# Designing a minibinder for a GerMN domain-containing protein

The target is a GerMN domain-containing protein from Paenibacillus.

Target sequence: MWKDEIILNKLEVSHGNIILDLHVPPTALLGSGGEQFAIEALKHTFFQFGEVSSIELLVDGEHKESLMGHIDLERPMIRNEDREH

Starting binder: LSEKEKKFILPLHGLMGVLFNQLLRSPKADEKLAMKIVQFMLSALMGGYSEKLLNKIVRDVKKEDPKIIEKGLEYAKNYPKVLKIFEKAIKKNQ

Here is the predicted structure of the unmutated complex.
């Protein structure tokens, strides 16, 4: 069975908030290491820009606990230095 | 992180991030182009970037604002494999 790509359904950008609505076909599912890498890469890339304050990931328009079932999604993701308990 | 992830996948993803951020600073930000860039970023994370999509992104970014290409080159200079791919796409769209 061959991997498919993660598909972007919708992109919204407002006042430093980025909202990505994703579709993850069953053939695009990664293991926990791959999912963690994908999440960390998105955070690293977007948060290197001072204008970006948060990232929110939706799966087919819905808030899910995880993108692929392995890594709990923050809602929203924020910069590490901005995190509080 | 593997060497491939550190030297190619993350920098390629980062290059697209630079283009995306510069595009959003443009007064004529093209939402369709921004979505193409983010789609490329997602594909690159899966290890399967598309040269055809990259060529279209470079074409459209150059049409929007050639200065964004210059910003991408400044970023890519630190990552030789990414620079080679980006320069190839730039030359194809001259």
């Amino acid at each position: 069975m061959w991997k498919d790509e993660i598909i972007l359904n919708k992109l919204e950008v407002s006042h430093g908030n980025i909202i990505l609505d994703l579709h993850v076909p069953p053939t695009a599912l990664l293991g926990s290491g791959g999912e963690q890498f994908a999440i960390e890469a998105l955070k690293h890339t977007f948060f290197q820009f001072g204008e970006v304050s948060s990232i929110e990931l939706l799966v087919d328009g819905e808030h899910k606990e995880s993108l692929m079932g392995h890594i709990d999604l923050e809602r929203p993701m924020i910069r590490n230095e901005d995190r509080e308990h | 992180l593997s060497e491939k992830e550190k030297k190619f996948i993350l920098p390629l993803h980062g290059l697209m991030g630079v283009l995306f951020n510069q595009l959003l600073r443009s007064p004529k930000a093209d939402e369709k182009l921004a979505m193409k860039i983010v789609q490329f970023m997602l594909s690159a994370l899966m290890g399967g970037y598309s040269e055809k999509l990259l060529n279209k992104i470079v074409r459209d970014v150059k049409k929007e604002d050639p200065k964004i290409i210059e910003k991408g080159l400044e970023y890519a200079k630190n990552y030789p494999k990414v620079l080679k791919i980006f320069e190839k796409a730039i030359k194809k769209n001259q």

Every structure and outcome here is a computed prediction, not a measurement.

## 1. L42K

Binder Leu42, in helix 2, rests against target Leu8. Should I expect L42K to boost binding?

No, expect a steep decline. The variant cannot be placed on the target with confidence, probably because lysine brings a charge into a greasy contact. The starting binder remains the template, the best design so far and the basis for the next trial.

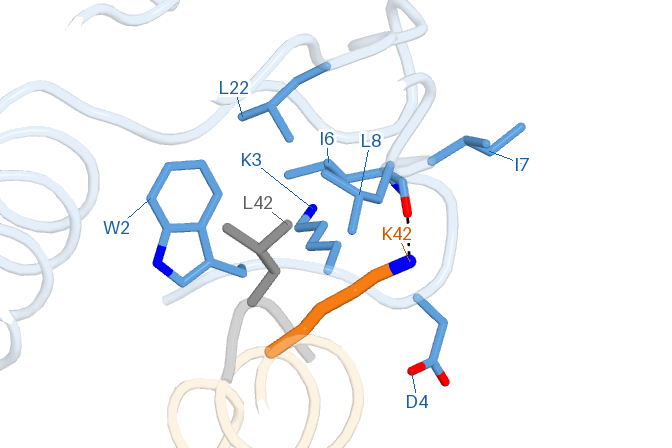
L42K near target Ile6, Leu8 and Leu22, with the old side chain gray, the new one orange and the target's residues blue. Only one of the repeated predictions is pictured each time, with dashes for its possible hydrogen bonds; the description keeps to bonds found in a majority of the models.

## 2. L1Q/E5A/F20L

Binder Leu1 and Glu5 touch target Phe37, while Phe20, in binder helix 1, meets target Leu11 and Phe46. Is binding worse or better with L1Q/E5A/F20L?

Far worse, by prediction, and no reliable complex emerges. Weaker hydrophobic packing at two separate patches could be responsible, though no single substitution can be blamed.

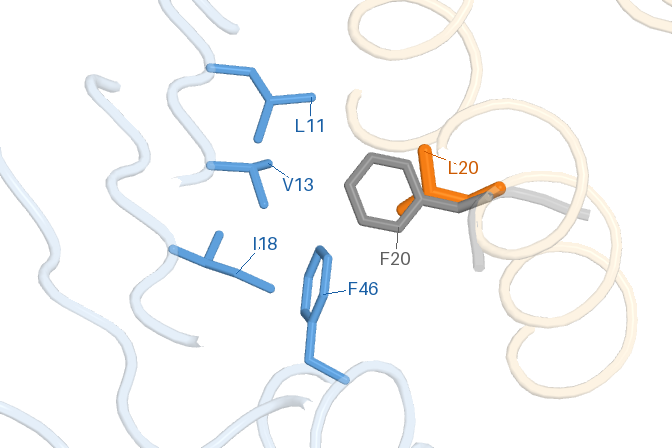
F20L beside target Leu11, Val13, Ile18 and Phe46.

## 3. L45Y

Leu45, in binder helix 2, nestles against a target helix at Phe37, Ala38, Ala41 and Leu42. After L45Y, does the binder bind more or less avidly?

Less avidly, the prediction suggests. Where the tyrosine would sit is uncertain, but its ring and hydroxyl may be too bulky and polar for this site.

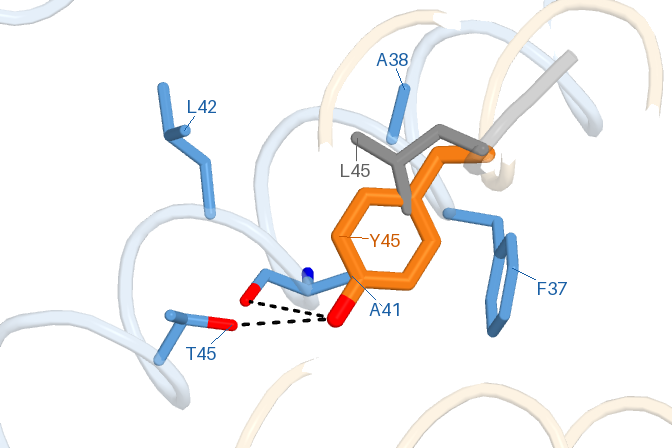
L45Y among target Phe37, Ala38, Ala41 and Leu42.

## 4. E5P/Q39I

Binder Glu5 leans on target Phe37, and binder Gln39 hydrogen-bonds to the backbone of target Ile6 and Leu8. Is the E5P/Q39I variant worth pursuing for binding?

No, it is predicted to bind far worse, with no dependable bound arrangement. Isoleucine's side chain cannot form hydrogen bonds and proline may disturb helix 1, so either could contribute.

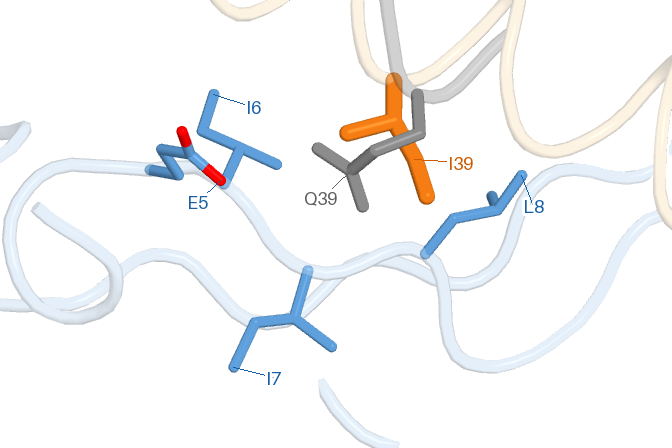
Q39I next to target Glu5, Ile6, Ile7 and Leu8.

## 5. Q39L

Here only binder Gln39 changes, the helix 2 residue bonded to the backbone of target Ile6 and Leu8. If we swap in Q39L, does the binder hold onto the target any differently?

Yes, it is expected to lose much of its hold, and its placement becomes uncertain. Leucine is close to glutamine in size, which points to the missing amide: the target backbone probably needs a hydrogen-bonding partner here.

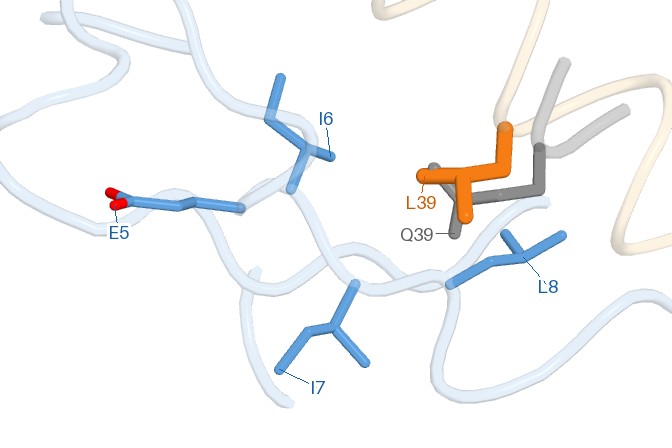
Q39L alongside target Ile6, Ile7 and Leu8.

## 6. G17K

Gly17, in binder helix 1, only grazes target Thr45 and Phe49. Should I expect G17K to boost binding?

No, expect a large drop. There is no trustworthy complex to inspect, but glycine may let the helix lie close to the target, leaving no room for a long, charged side chain.

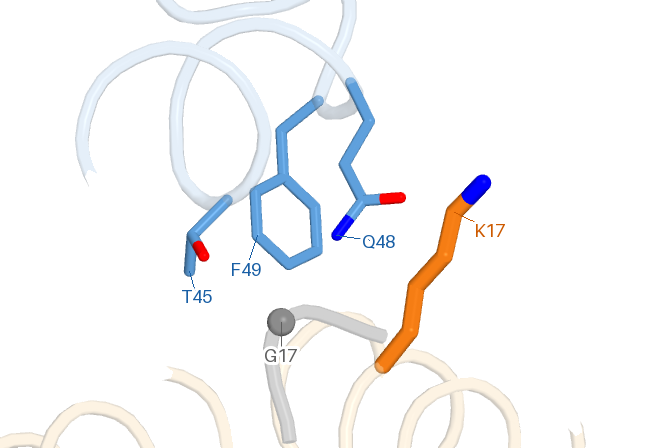
G17K facing target Thr45, Gln48 and Phe49.

## 7. E5S/A34S/L42M

Binder Glu5 contacts target Phe37, binder Ala34 brushes target Leu11, and binder Leu42 sits against target Leu8. Is binding worse or better with E5S/A34S/L42M?

Worse, as computed, and the new contacts are unresolved. Flexible methionine may fit less snugly than leucine, or the serines may offer too little nonpolar surface; the effects cannot be separated.

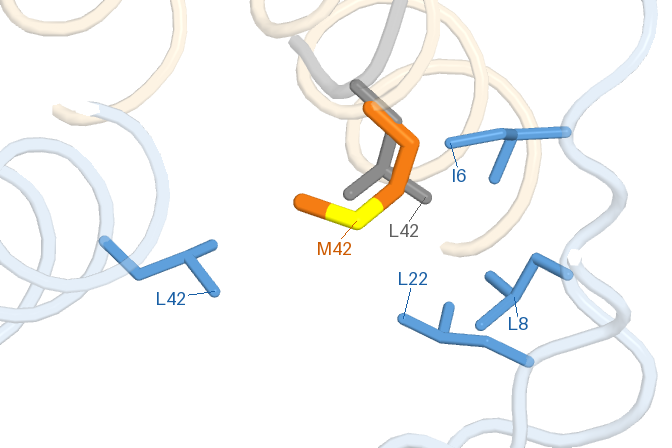
L42M with target Ile6, Leu8, Leu22 and Leu42.

## 8. G14T/R25N/M41T

Binder Gly14 skims target Thr45 and Gln48, binder Arg25 forms a salt bridge with target Glu51, and binder Met41 covers target Thr45 and Phe46. After G14T/R25N/M41T, does the binder bind more or less avidly?

Much less avidly, according to the prediction, which finds no convincing fit. Asparagine lacks the charge for the salt bridge, while threonine may be too large at 14 and too short at 41. Any of these could matter.

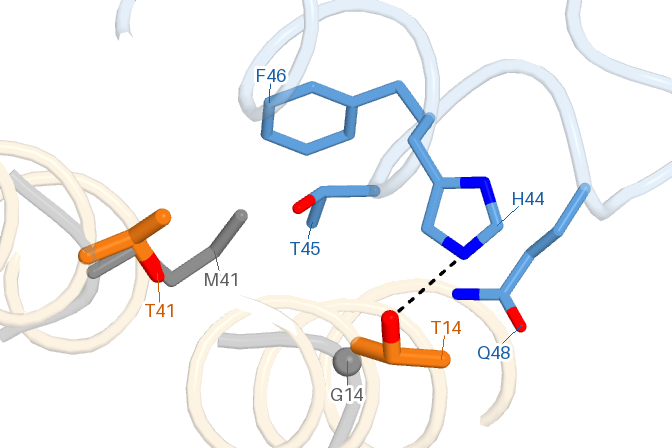
G14T and M41T near target His44, Thr45, Phe46 and Gln48.

## 9. G14N/Q39W

Binder Gly14 lies lightly against target Thr45 and Gln48, and binder Gln39 bonds to the target backbone at Ile6 and Leu8. Is G14N/Q39W worth pursuing for binding?

No, its modelled binding is far worse, and its position is unclear. Tryptophan probably cannot reproduce glutamine's hydrogen bonds, in keeping with Q39L, though crowding by the new asparagine may add to the loss.

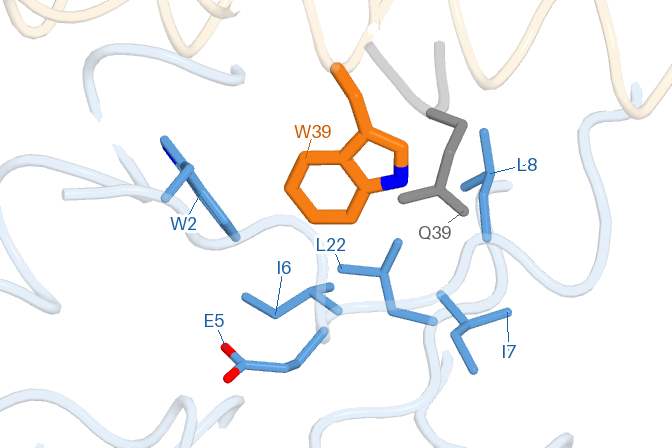
Q39W near target Trp2, Ile6, Leu8 and Leu22.

## 10. N21H

Asn21, in binder helix 1, rests on target Phe49. If we swap in N21H, does the binder hold onto the target any differently?

Yes, it is predicted to hold on better. Histidine keeps the contact with target Phe49 and also reaches target Glu51, forming a hydrogen bond. Its polar ring seems to suit a spot with both an aromatic and an acidic neighbour. This variant becomes the template.

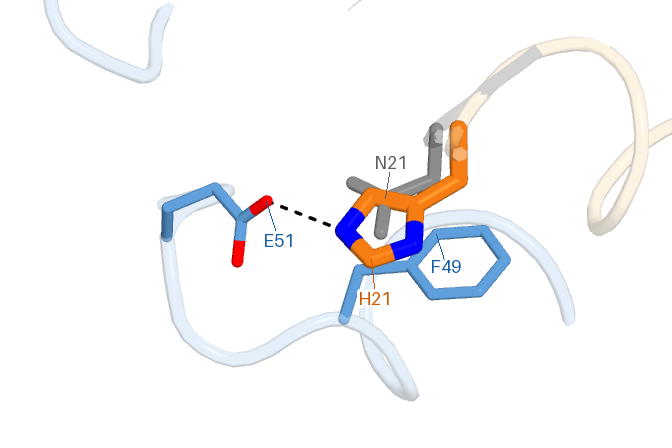
N21H beside target Phe49 and Glu51.

## 11. V38L/Q39V/M46I

Along binder helix 2, Val38 meets target Leu8, Leu11 and Leu20. Binder Gln39 bonds to the target backbone, and binder Met46 touches target Ile6, Ala28 and Leu30. Should I expect V38L/Q39V/M46I to boost binding?

No, expect a sharp decline, with no credible bound structure. Losing the glutamine amide may be explanation enough, so this says little about the other two substitutions.

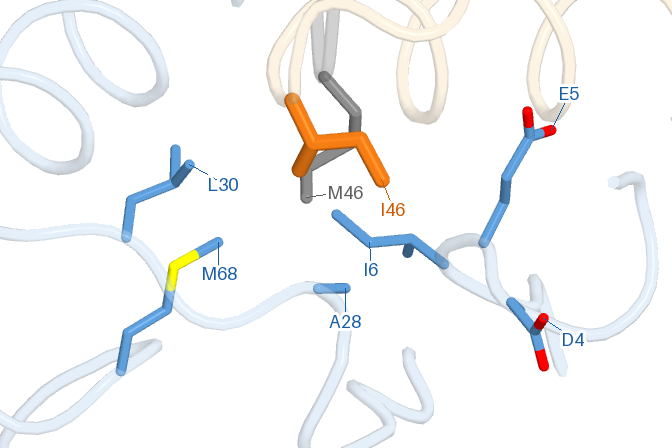
M46I near target Ile6, Ala28 and Leu30.

## 12. E5W/A34G

Binder Glu5 lies against target Phe37, and binder Ala34 just reaches target Leu11. Is binding worse or better with E5W/A34G?

Worse, the prediction says. Tryptophan and glycine keep those same contacts without adding partners, and binder Leu45 loses touch with target Phe37. The large ring may shift the packing there, or glycine may loosen helix 2.

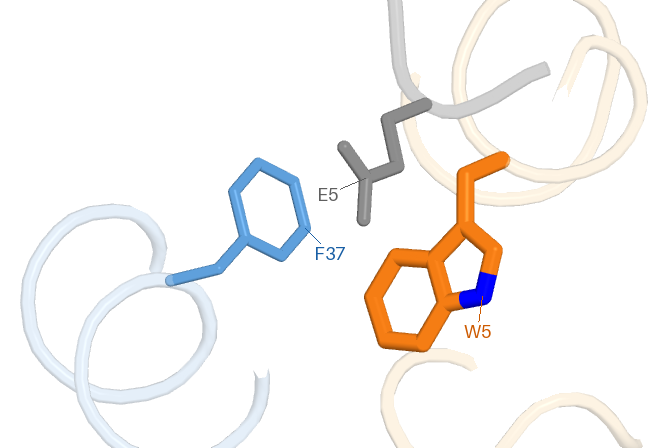
E5W next to target Phe37.

## 13. H13N/L45I

Binder His13 contacts target Ala41, Leu42 and Thr45, hydrogen-bonding to the last. Binder Leu45 meets the same target helix at Phe37, Ala38, Ala41 and Leu42. After H13N/L45I, does the binder bind more or less avidly?

More avidly, it seems from the prediction. Isoleucine keeps leucine's partners, asparagine only grazes target Thr45, and the backbone of binder Gly14 gains a hydrogen bond to target Gln48. A smaller residue at 13 may let helix 1 settle differently, but neither substitution is tested alone. Both join N21H in the template.

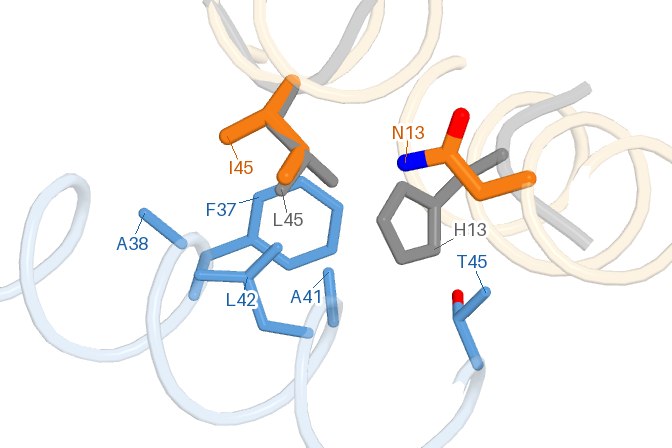
L45I and H13N with target Phe37, Ala38, Ala41, Leu42 and Thr45.

## 14. Q22E/L24V

In binder helix 1, Gln22 has no lasting contact with the target, while Leu24 touches target Val13. Is Q22E/L24V worth pursuing for binding?

Not for binding, which is predicted to be about the same. Glutamate finds no steady partner either, and the shorter valine loses target Val13, suggesting that this contact contributes little. The template stays as it is.

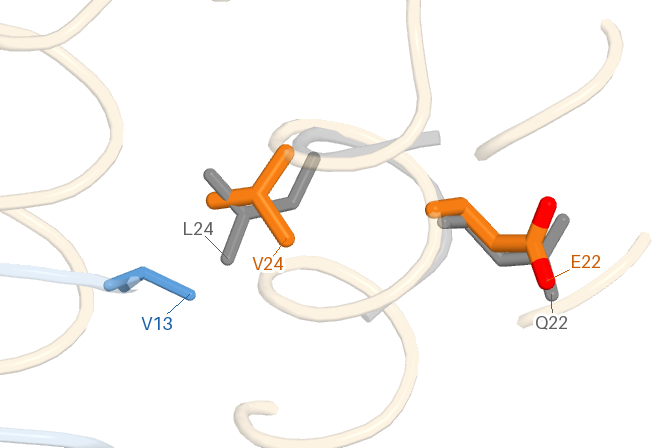
L24V and Q22E with target Val13.

## 15. F20L/A34L/M41S

Binder Phe20 presses on target Leu11 and Phe46, binder Ala34 brushes target Leu11, and binder Met41 lies across target Thr45 and Phe46. If we swap in F20L/A34L/M41S, does the binder hold on any differently?

Yes, its computed hold weakens. Binder Leu20 keeps only target Phe46, binder Leu34 takes up target Leu11, and binder Ser41 scarcely reaches target Thr45. Elsewhere, binder Val38 trades target Leu20 for Phe46, binder Glu5 replaces Lys6 against target Phe37, and binder Asn13 gains a hydrogen bond to target Thr45. The gains apparently fail to offset the nonpolar bulk lost at 20 and 41.

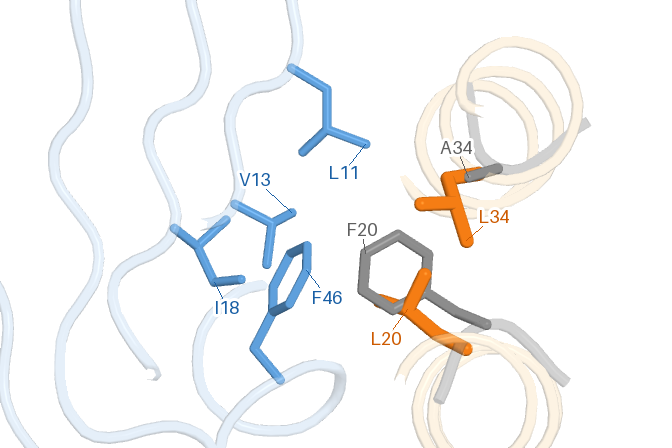
F20L and A34L near target Leu11, Val13, Ile18 and Phe46.

## 16. P11A/E31R/M46Q

Binder Pro11 has no regular target partner, binder Glu31 skims target Leu11, and binder Met46 sits against target Ile6, Ala28 and Leu30. Should I expect P11A/E31R/M46Q to boost binding?

Yes, a boost is predicted. Glutamine hydrogen-bonds to the backbone of target Asp4 and Ile6 and lies against target Glu5 and Ile6. Alanine makes no steady contact, and arginine only brushes target Leu11 and Glu12. Binder Val38 loses target Leu11, and binder Ile45 loses target Phe37. The new backbone bonds are a plausible cause, though removing proline may also steady helix 1. All three substitutions are kept.

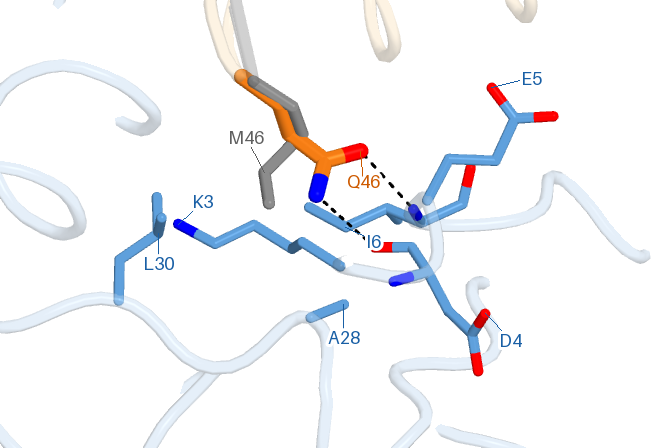
M46Q with target Asp4, Glu5, Ile6, Ala28 and Leu30.

## What does this target want from a binder?

The best design carries P11A/H13N/N21H/E31R/L45I/M46Q and is predicted to bind far better than the start.

Final binder: LSEKEKKFILALNGLMGVLFHQLLRSPKADRKLAMKIVQFMLSAIQGGYSEKLLNKIVRDVKKEDPKIIEKGLEYAKNYPKVLKIFEKAIKKNQ

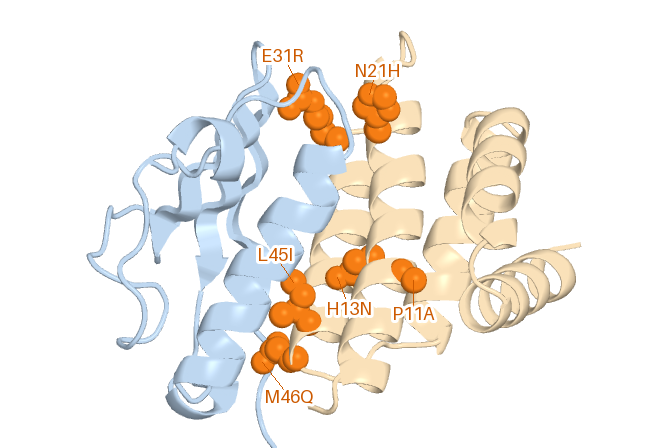
The whole final complex, with the target pale blue, the binder pale orange and side chains that differ from the start as orange spheres.

The predictions favor amide side chains facing the target backbone at Asp4, Ile6 and Leu8. Binder Gln39 has the clearest support, since every variant replacing it fares far worse. Binder Gln46 extends that bonding, although it is never tested alone.

They also favor medium-sized aliphatic residues in binder helix 2: leucine at 42 against target Leu8, and isoleucine or leucine at 45 against target Ala38, Ala41 and Leu42. Combined substitutions suggest keeping bulky, nonpolar binder Phe20 and Met41 over target Phe46. Histidine at binder position 21 suits target Phe49 and Glu51, the latter also paired with binder Arg25. Binder Leu1, Lys6, Ile9 and Leu10 cover target Phe37.

On the binder, the predictions argue against hydrophobic replacements at 39, lysine at 42 or 17, and tyrosine at 45. Glycine seems safest at 17 and perhaps at 14, where a faint contact may mean there is little room to fill.